Q: What is the target, and where does the binder sit?

A: It is a bacterial HIT family protein. An antibody Fv binds along a helical stretch and the neighboring strand and loops. All structures and binding changes here are computed, and none is confirmed by measurement.

Q: The target sequence is: MNEPDVPSYRSSTPQGSSAEECPFCRIPAHAMVAASEHGIALLDAFPITPGHTLVVPRIHVASLFELPPGVQSDLWRLVSRVRSVMAEDPRLDGFTVGVNDGIAAGQTVPHAHIHVVPRRTGDVPDPRGGVRWVVPDRAAYWER

The starting Fv, numbered sequentially along each chain, is: VH: EVQLQESGPSLVKPSQTLSLTCSVTGDSISSESVSWIRKFPGNKLEYMGYIYYDGYTYYHPSLKSRISITRDTSKNQHYLQLSSVTTEDTATYYCANDNLFYWGEGTLVTVSA VL: DIVLTQSPATLSVTPGDSVSLSCRASQSVNKLLHWYQQKSHESPRLLIKYATKLASGIPSRFSGSGSGTDFTLSINSVETEDFGMYFCQQSFSDPLTFGGGTKLEIK

Predicted starting complex, target first:
Amino acid sequence: MNEPDVPSYRSSTPQGSSAEECPFCRIPAHAMVAASEHGIALLDAFPITPGHTLVVPRIHVASLFELPPGVQSDLWRLVSRVRSVMAEDPRLDGFTVGVNDGIAAGQTVPHAHIHVVPRRTGDVPDPRGGVRWVVPDRAAYWER
Amino acid sequence: EVQLQESGPSLVKPSQTLSLTCSVTGDSISSESVSWIRKFPGNKLEYMGYIYYDGYTYYHPSLKSRISITRDTSKNQHYLQLSSVTTEDTATYYCANDNLFYWGEGTLVTVSA
Amino acid sequence: DIVLTQSPATLSVTPGDSVSLSCRASQSVNKLLHWYQQKSHESPRLLIKYATKLASGIPSRFSGSGSGTDFTLSINSVETEDFGMYFCQQSFSDPLTFGGGTKLEIK
Repeated sequence: MNEPDVPSYRSSTPQGSSAEECPFCRIPAHAMVAASEHGIALLDAFPITPGHTLVVPRIHVASLFELPPGVQSDLWRLVSRVRSVMAEDPRLDGFTVGVNDGIAAGQTVPHAHIHVVPRRTGDVPDPRGGVRWVVPDRAAYWER
Repeated sequence: EVQLQESGPSLVKPSQTLSLTCSVTGDSISSESVSWIRKFPGNKLEYMGYIYYDGYTYYHPSLKSRISITRDTSKNQHYLQLSSVTTEDTATYYCANDNLFYWGEGTLVTVSA
Repeated sequence: DIVLTQSPATLSVTPGDSVSLSCRASQSVNKLLHWYQQKSHESPRLLIKYATKLASGIPSRFSGSGSGTDFTLSINSVETEDFGMYFCQQSFSDPLTFGGGTKLEIK
């Protein structure tokens, strides 16, 4: 599950460290952009587009899908709230939303997080495929 | 655009259950999520809770033991039940869409012996 | 719960005056603060969403400003139709909460 060779969110700490070392367990109030009963929304520290936001559960758990169904629903409602706020910016033309669940899917922080990535026309040369590009050799089905 | 309309009894006796209906028309996606708000005498507004399109409910902590929000998707109706009412539950009750940008007309409910 | 404090409680003005209504949050709500008008015997009407964005159909004499904890609704040249109650509401965190309101009345 959490592999020791997964990059640490601290340079010296192996995986499975205490909540004090998790970047999502101690979110300062000024970093929050919205909150729900079970979740917090915050800006990604390494945004891939301006406004790239994470929605995380308040409890420390590696997989979103291990949460009770009601908690999962609450997190997706918070995603919807964040998206609605972003959609008020007329320069944004779309959203990519996704979850990296597990090391094989590229999860590097063992605290569940949902990415909300605002998109603008032209932010990449060809936006077709979206999340398919996680497996680049298989992404461009329209070229086959 | 969403249109909402509350209906139900205007008078309820103490200790009974207050039951209201919200009928929703317009945008089909917005009609599946509804919030309930009440306005007390003296113009104090209280957010009571909501039901989300997937059936998830959230209730204000102060009401959690007494409130139930449900819906009938085949009728585009949402229902509010508030049990064990007292005179302090006298208020105008509104339904609204999930972000509170569209409100119904409101219905006054008086709780009186 | 996030407490929203509106001031003044009542504001008496003459049509044509320009006014500002205050809403202060007990903690940051970023820009997730909305303003509503409610006239007698009517339901609340959205005026400003997300602190600064004018809602559809609202006259441009209304404007909103602020972020974080301090927010202002401004009405440039009050018209007779503007008298009534004004409420702020935050959507930053559950439970959603409202301010206590400001009554705008004719002097």

Which residues make up the site?

A: The target's helical face runs from G70 to E88 and includes R77, R81 and V85. Beside it lie M32 to H38 and R58.

Q: Light-chain Y50, in CDR-L2, rests against the target's V85 and E88. Does Y50->D strengthen the hold?

A: No, predicted binding is far weaker, and no reliable pose emerges. Aspartate probably loses the ring's cover of V85 while bringing negative charge near E88.

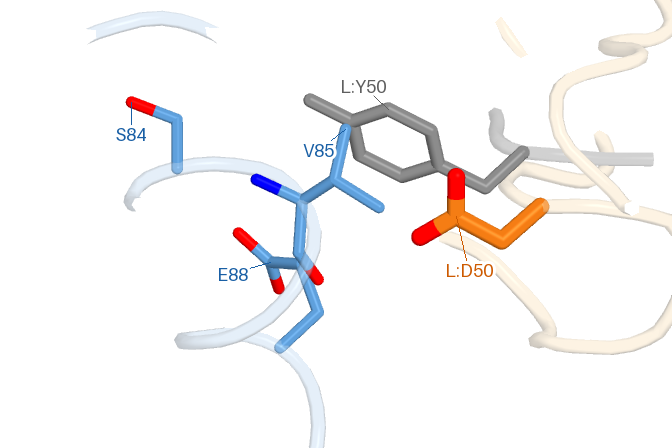
Light-chain Y50->D near target S84, V85 and E88, with the old side chain gray, the new one orange and the target's residues blue. Throughout, dashed lines are the polar contacts of just the one model drawn; the text goes by what most predictions agree on, which may be fewer bonds.

Q: What's the binding outcome of light-chain Y50->R, replacing that same ring?

A: A large predicted reduction, again without a dependable pose. Since both charges fare badly, the ring's packing likely matters more than complementing E88.

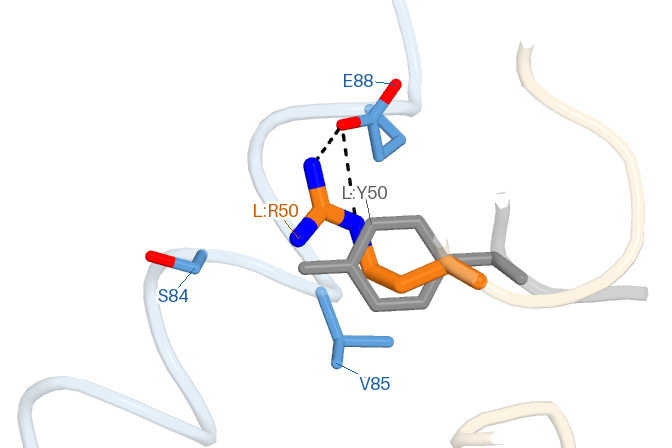
Light-chain Y50->R near target S84, V85 and E88.

Q: Light-chain L96, in CDR-L3, only grazes the target's R81. Good or bad for binding: L96->Y?

A: Good, the predictions say, and this becomes the running best. Tyrosine lies against R81 and hydrogen-bonds to it, probably because it reaches farther and offers a hydroxyl that leucine lacks.

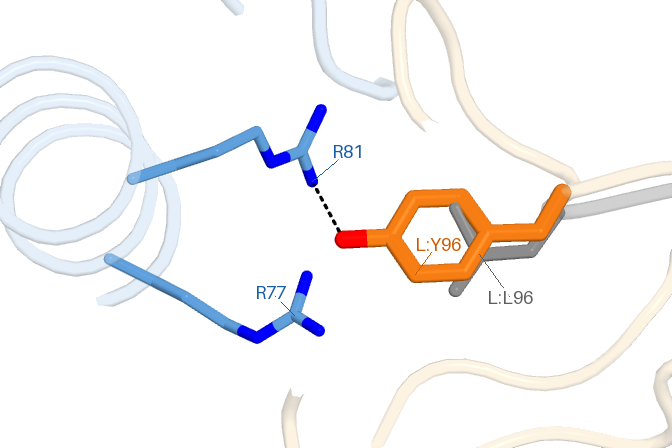
Light-chain L96->Y near target R77 and R81.

Q: Next is light-chain N30->K + L32->M + S91->D + S93->K. N30 hydrogen-bonds to the target's M32 backbone, L32 touches V85, S91's backbone bonds to R81, and S93 brushes A35 and R81. Does binding strengthen?

A: No, it is predicted to weaken greatly. The placement becomes uncertain, and no single edit can be blamed.

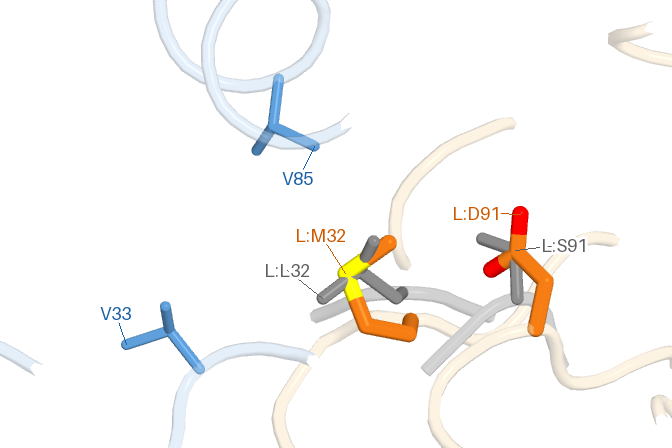
Light-chain L32->M and S91->D, overlaid on the earlier pose, near target V33 and V85.

Q: What's the outcome of heavy-chain Y50->Q + D98->W with light-chain K49->G + Y50->H? Heavy-chain Y50 hydrogen-bonds to the target's R77 and D98 forms a salt bridge with it. Light-chain K49 pairs with E88, and Y50 covers V85 and E88.

A: A steep predicted reduction, with no trustworthy pose. Removing salt bridges in both regions may contribute, though the edits cannot be separated.

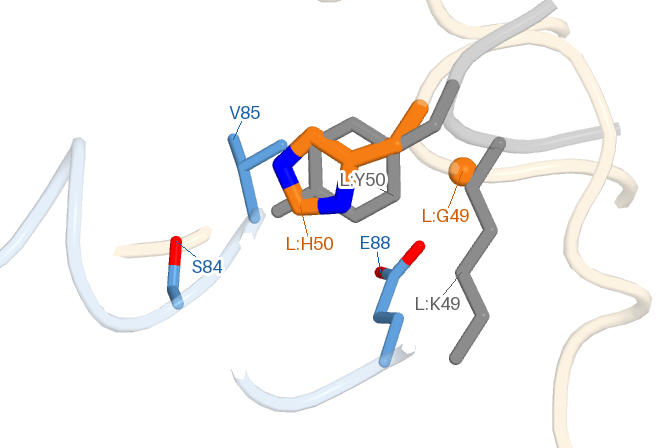
Light-chain Y50->H and K49->G near target S84, V85 and E88.

Q: Good or bad: heavy-chain Y50->E + D54->V with light-chain L32->E + K53->H? In that order, the old residues hydrogen-bond to the target's R77, hydrogen-bond to S73, touch V85 and bond to E88's backbone.

A: Very bad in the predictions, which settle on no clear pose. A charge beside nonpolar V85 is one plausible cause among several.

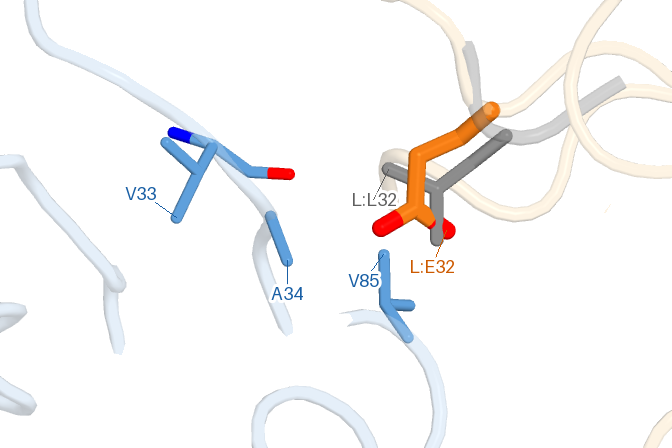
Light-chain L32->E near target V33, A34 and V85.

Q: Heavy-chain Y52, in CDR-H2, leans on the target's R77. Does Y52->F strengthen the hold?

A: No, predicted binding stays roughly where it was, so the edit is not kept. Phenylalanine still meets R77, suggesting that the hydroxyl is dispensable.

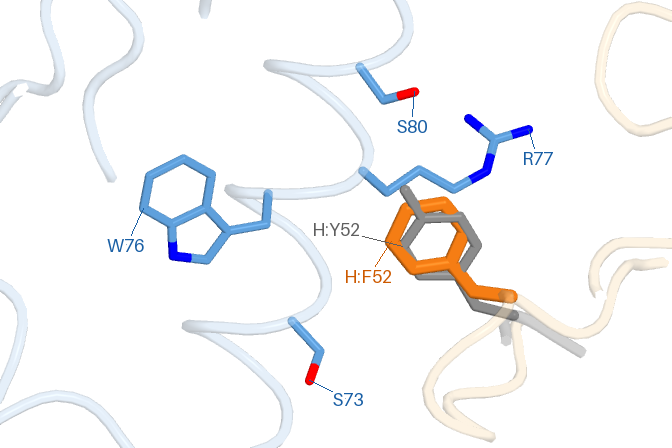
Heavy-chain Y52->F near target S73, W76, R77 and S80.

Q: What's the outcome of heavy-chain Y52->F + D54->T + Y58->F with light-chain S93->D? Y52 meets the target's R77, D54 hydrogen-bonds to S73, Y58 touches E37, and S93 skims A35 and R81.

A: A predicted improvement, and the whole set enters the running best. F52 now also reaches W76, T54 keeps the S73 bond and nestles closer, and F58 stays against E37. D93 touches A35 and forms a salt bridge with R58.

Elsewhere, heavy-chain Y53 and Y56 gain hydrogen bonds to W76 and E37. Light-chain D94 bonds to E37's backbone but loses its R81 salt bridge. The new pairing with R58 may help, but no edit earns the credit alone.

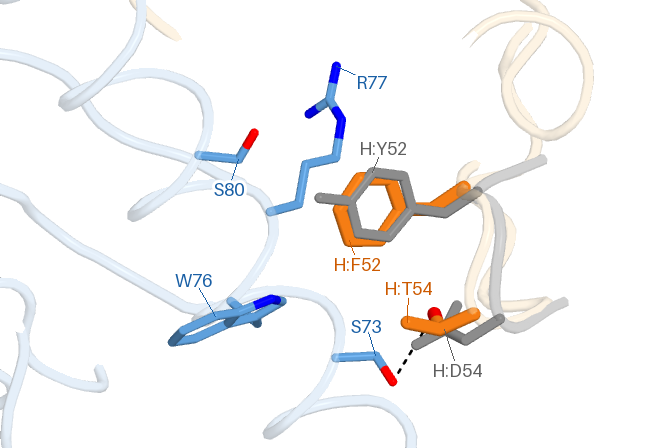
Heavy-chain Y52->F and D54->T near target S73, W76, R77 and S80.

Q: Heavy-chain F58 lies against the target's E37. Good or bad: F58->H?

A: Bad, by a wide predicted margin, and the pose is unreliable. The smaller, more polar ring may pack less well than phenylalanine or tyrosine.

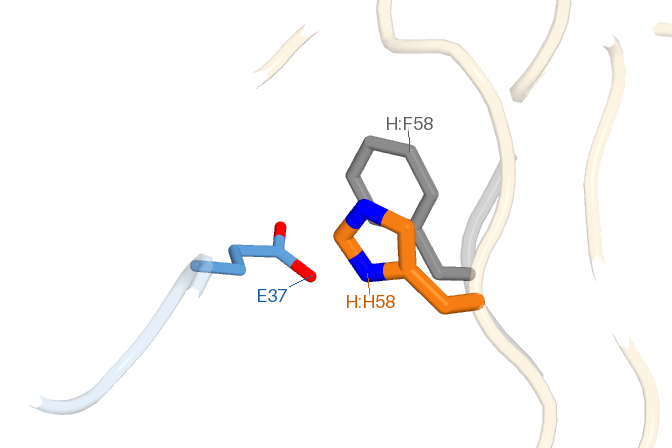
Heavy-chain F58->H, overlaid on the earlier pose, near target E37.

Q: Heavy-chain Y50 now hydrogen-bonds to the target's D74 and R77 and rests against R77. Does Y50->H strengthen binding?

A: No, predicted binding falls sharply, with no convincing pose. Histidine may be too short to keep those bonds, and it offers R77 no negative charge in return.

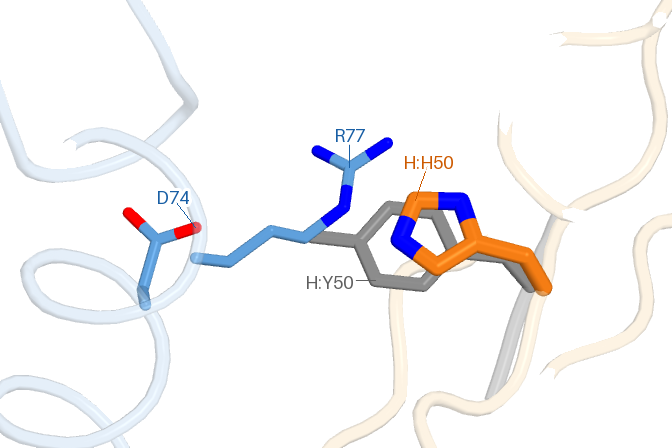
Heavy-chain Y50->H, overlaid on the earlier pose, near target D74 and R77.

Q: Light-chain F92 covers the target's M32, V33 and A34, while its backbone bonds to A35 and R81. What's the outcome of F92->I?

A: A predicted reduction. Isoleucine keeps the backbone bonds and touches V33 and A34, but misses M32. Light-chain N30 gains a bond to M32's backbone, while D94 loses hold of S36 and E37. The larger ring probably spans this patch better.

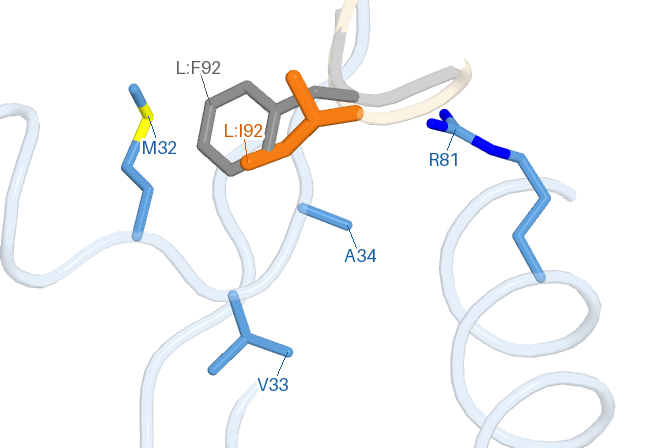
Light-chain F92->I near target M32, V33, A34 and R81.

Q: Good or bad: heavy-chain Y50->K + F58->D with light-chain N30->G + L32->K? Y50 bonds to the target's D74 and R77, F58 meets E37, N30 grazes M32 and V33, and L32 touches A34 and V85.

A: Very bad, as predicted, leaving no credible pose. Lysine near R77 and aspartate near E37 could each face repulsion, though neither is isolated here.

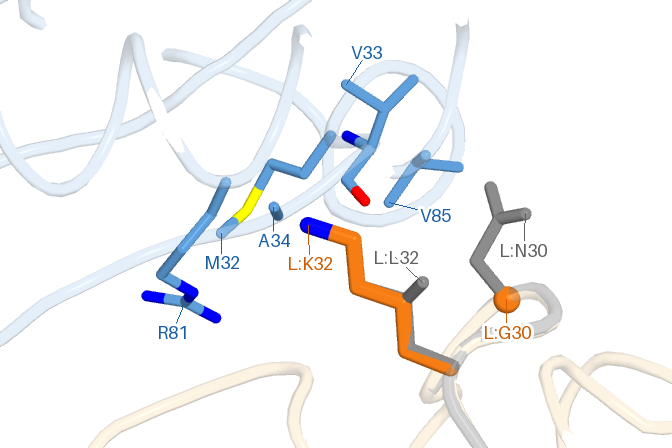
Light-chain L32->K and N30->G, overlaid on the earlier pose, near target M32, V33, A34, R81 and V85.

Q: Light-chain L32, in CDR-L1, sits against the target's A34 and V85. Does L32->F strengthen the hold?

A: No, modelled binding is much weaker and the placement doubtful. Both side chains are nonpolar, so shape may be the issue, with the rigid ring too bulky here.

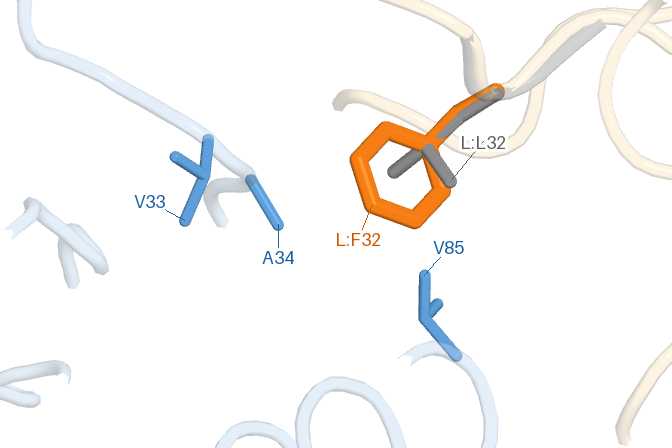
Light-chain L32->F, overlaid on the earlier pose, near target V33, A34 and V85.

Q: What's the outcome of heavy-chain F58->R, replacing the ring beside the target's E37?

A: A large predicted reduction, without a secure pose. Arginine could in principle pair with E37, but this position seems to prefer a largely nonpolar ring.

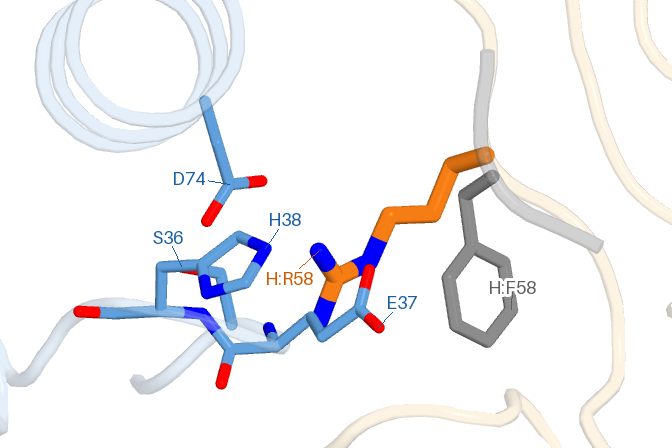
Heavy-chain F58->R, overlaid on the earlier pose, near target S36, E37, H38 and D74.

Q: Good or bad: heavy-chain Y50->D, replacing the tyrosine bonded to the target's D74 and R77?

A: Good in the predictions, and it joins the running best. Aspartate forms a salt bridge with R77. Heavy-chain Y56 and F58 now press against R77, and F52 reaches S80. R77 loses a hydrogen bond to light-chain Y96, and R81 loses those to the S91 and F92 backbones.

A short acid probably complements R77 while leaving room for neighboring rings. Glutamate appeared here only alongside other edits, so its own effect is unknown.

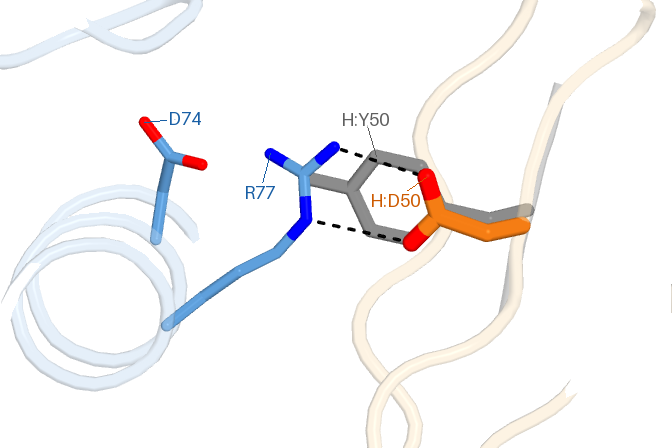
Heavy-chain Y50->D near target D74 and R77.

Q: Which design is best overall?

A: The one carrying heavy-chain Y50->D + Y52->F + D54->T + Y58->F and light-chain S93->D + L96->Y. It is predicted to bind far better than the start, with a confidently modelled interface.

Its sequence is: VH: EVQLQESGPSLVKPSQTLSLTCSVTGDSISSESVSWIRKFPGNKLEYMGDIFYTGYTFYHPSLKSRISITRDTSKNQHYLQLSSVTTEDTATYYCANDNLFYWGEGTLVTVSA VL: DIVLTQSPATLSVTPGDSVSLSCRASQSVNKLLHWYQQKSHESPRLLIKYATKLASGIPSRFSGSGSGTDFTLSINSVETEDFGMYFCQQSFDDPYTFGGGTKLEIK

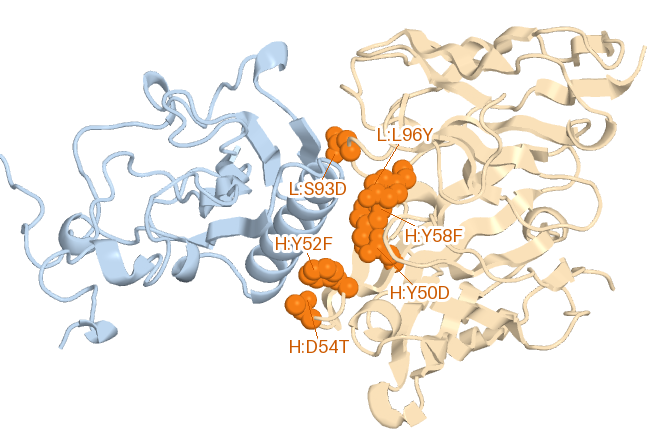
The final complex, with the target pale blue, the binder pale orange and side chains that differ from the start as orange spheres.

Q: What does this target want from a binder?

A: The predictions favor acids and aromatic rings around its arginines. R77 takes an aspartate at heavy-chain 50, surrounded by rings at 52, 56 and 58. R81 takes light-chain Y96 and D94, whose salt bridge is present in the final model. R58 pairs with light-chain D93, and S73 with heavy-chain T54, though neither edit is assessed alone.

The nonpolar patches favor well-fitted light-chain residues: F92 over M32 to A34, with its backbone bonded to A35, and L32 and Y50 against V85. Framework lysines, light-chain K49 and heavy-chain K64, complement E88 and E37.

The predictions argue against aspartate or arginine at light-chain 50, phenylalanine at light-chain 32, isoleucine at light-chain 92, histidine at heavy-chain 50 or 58, and arginine at heavy-chain 58. A nearby opposite charge is not reason enough to give up a well-packed ring.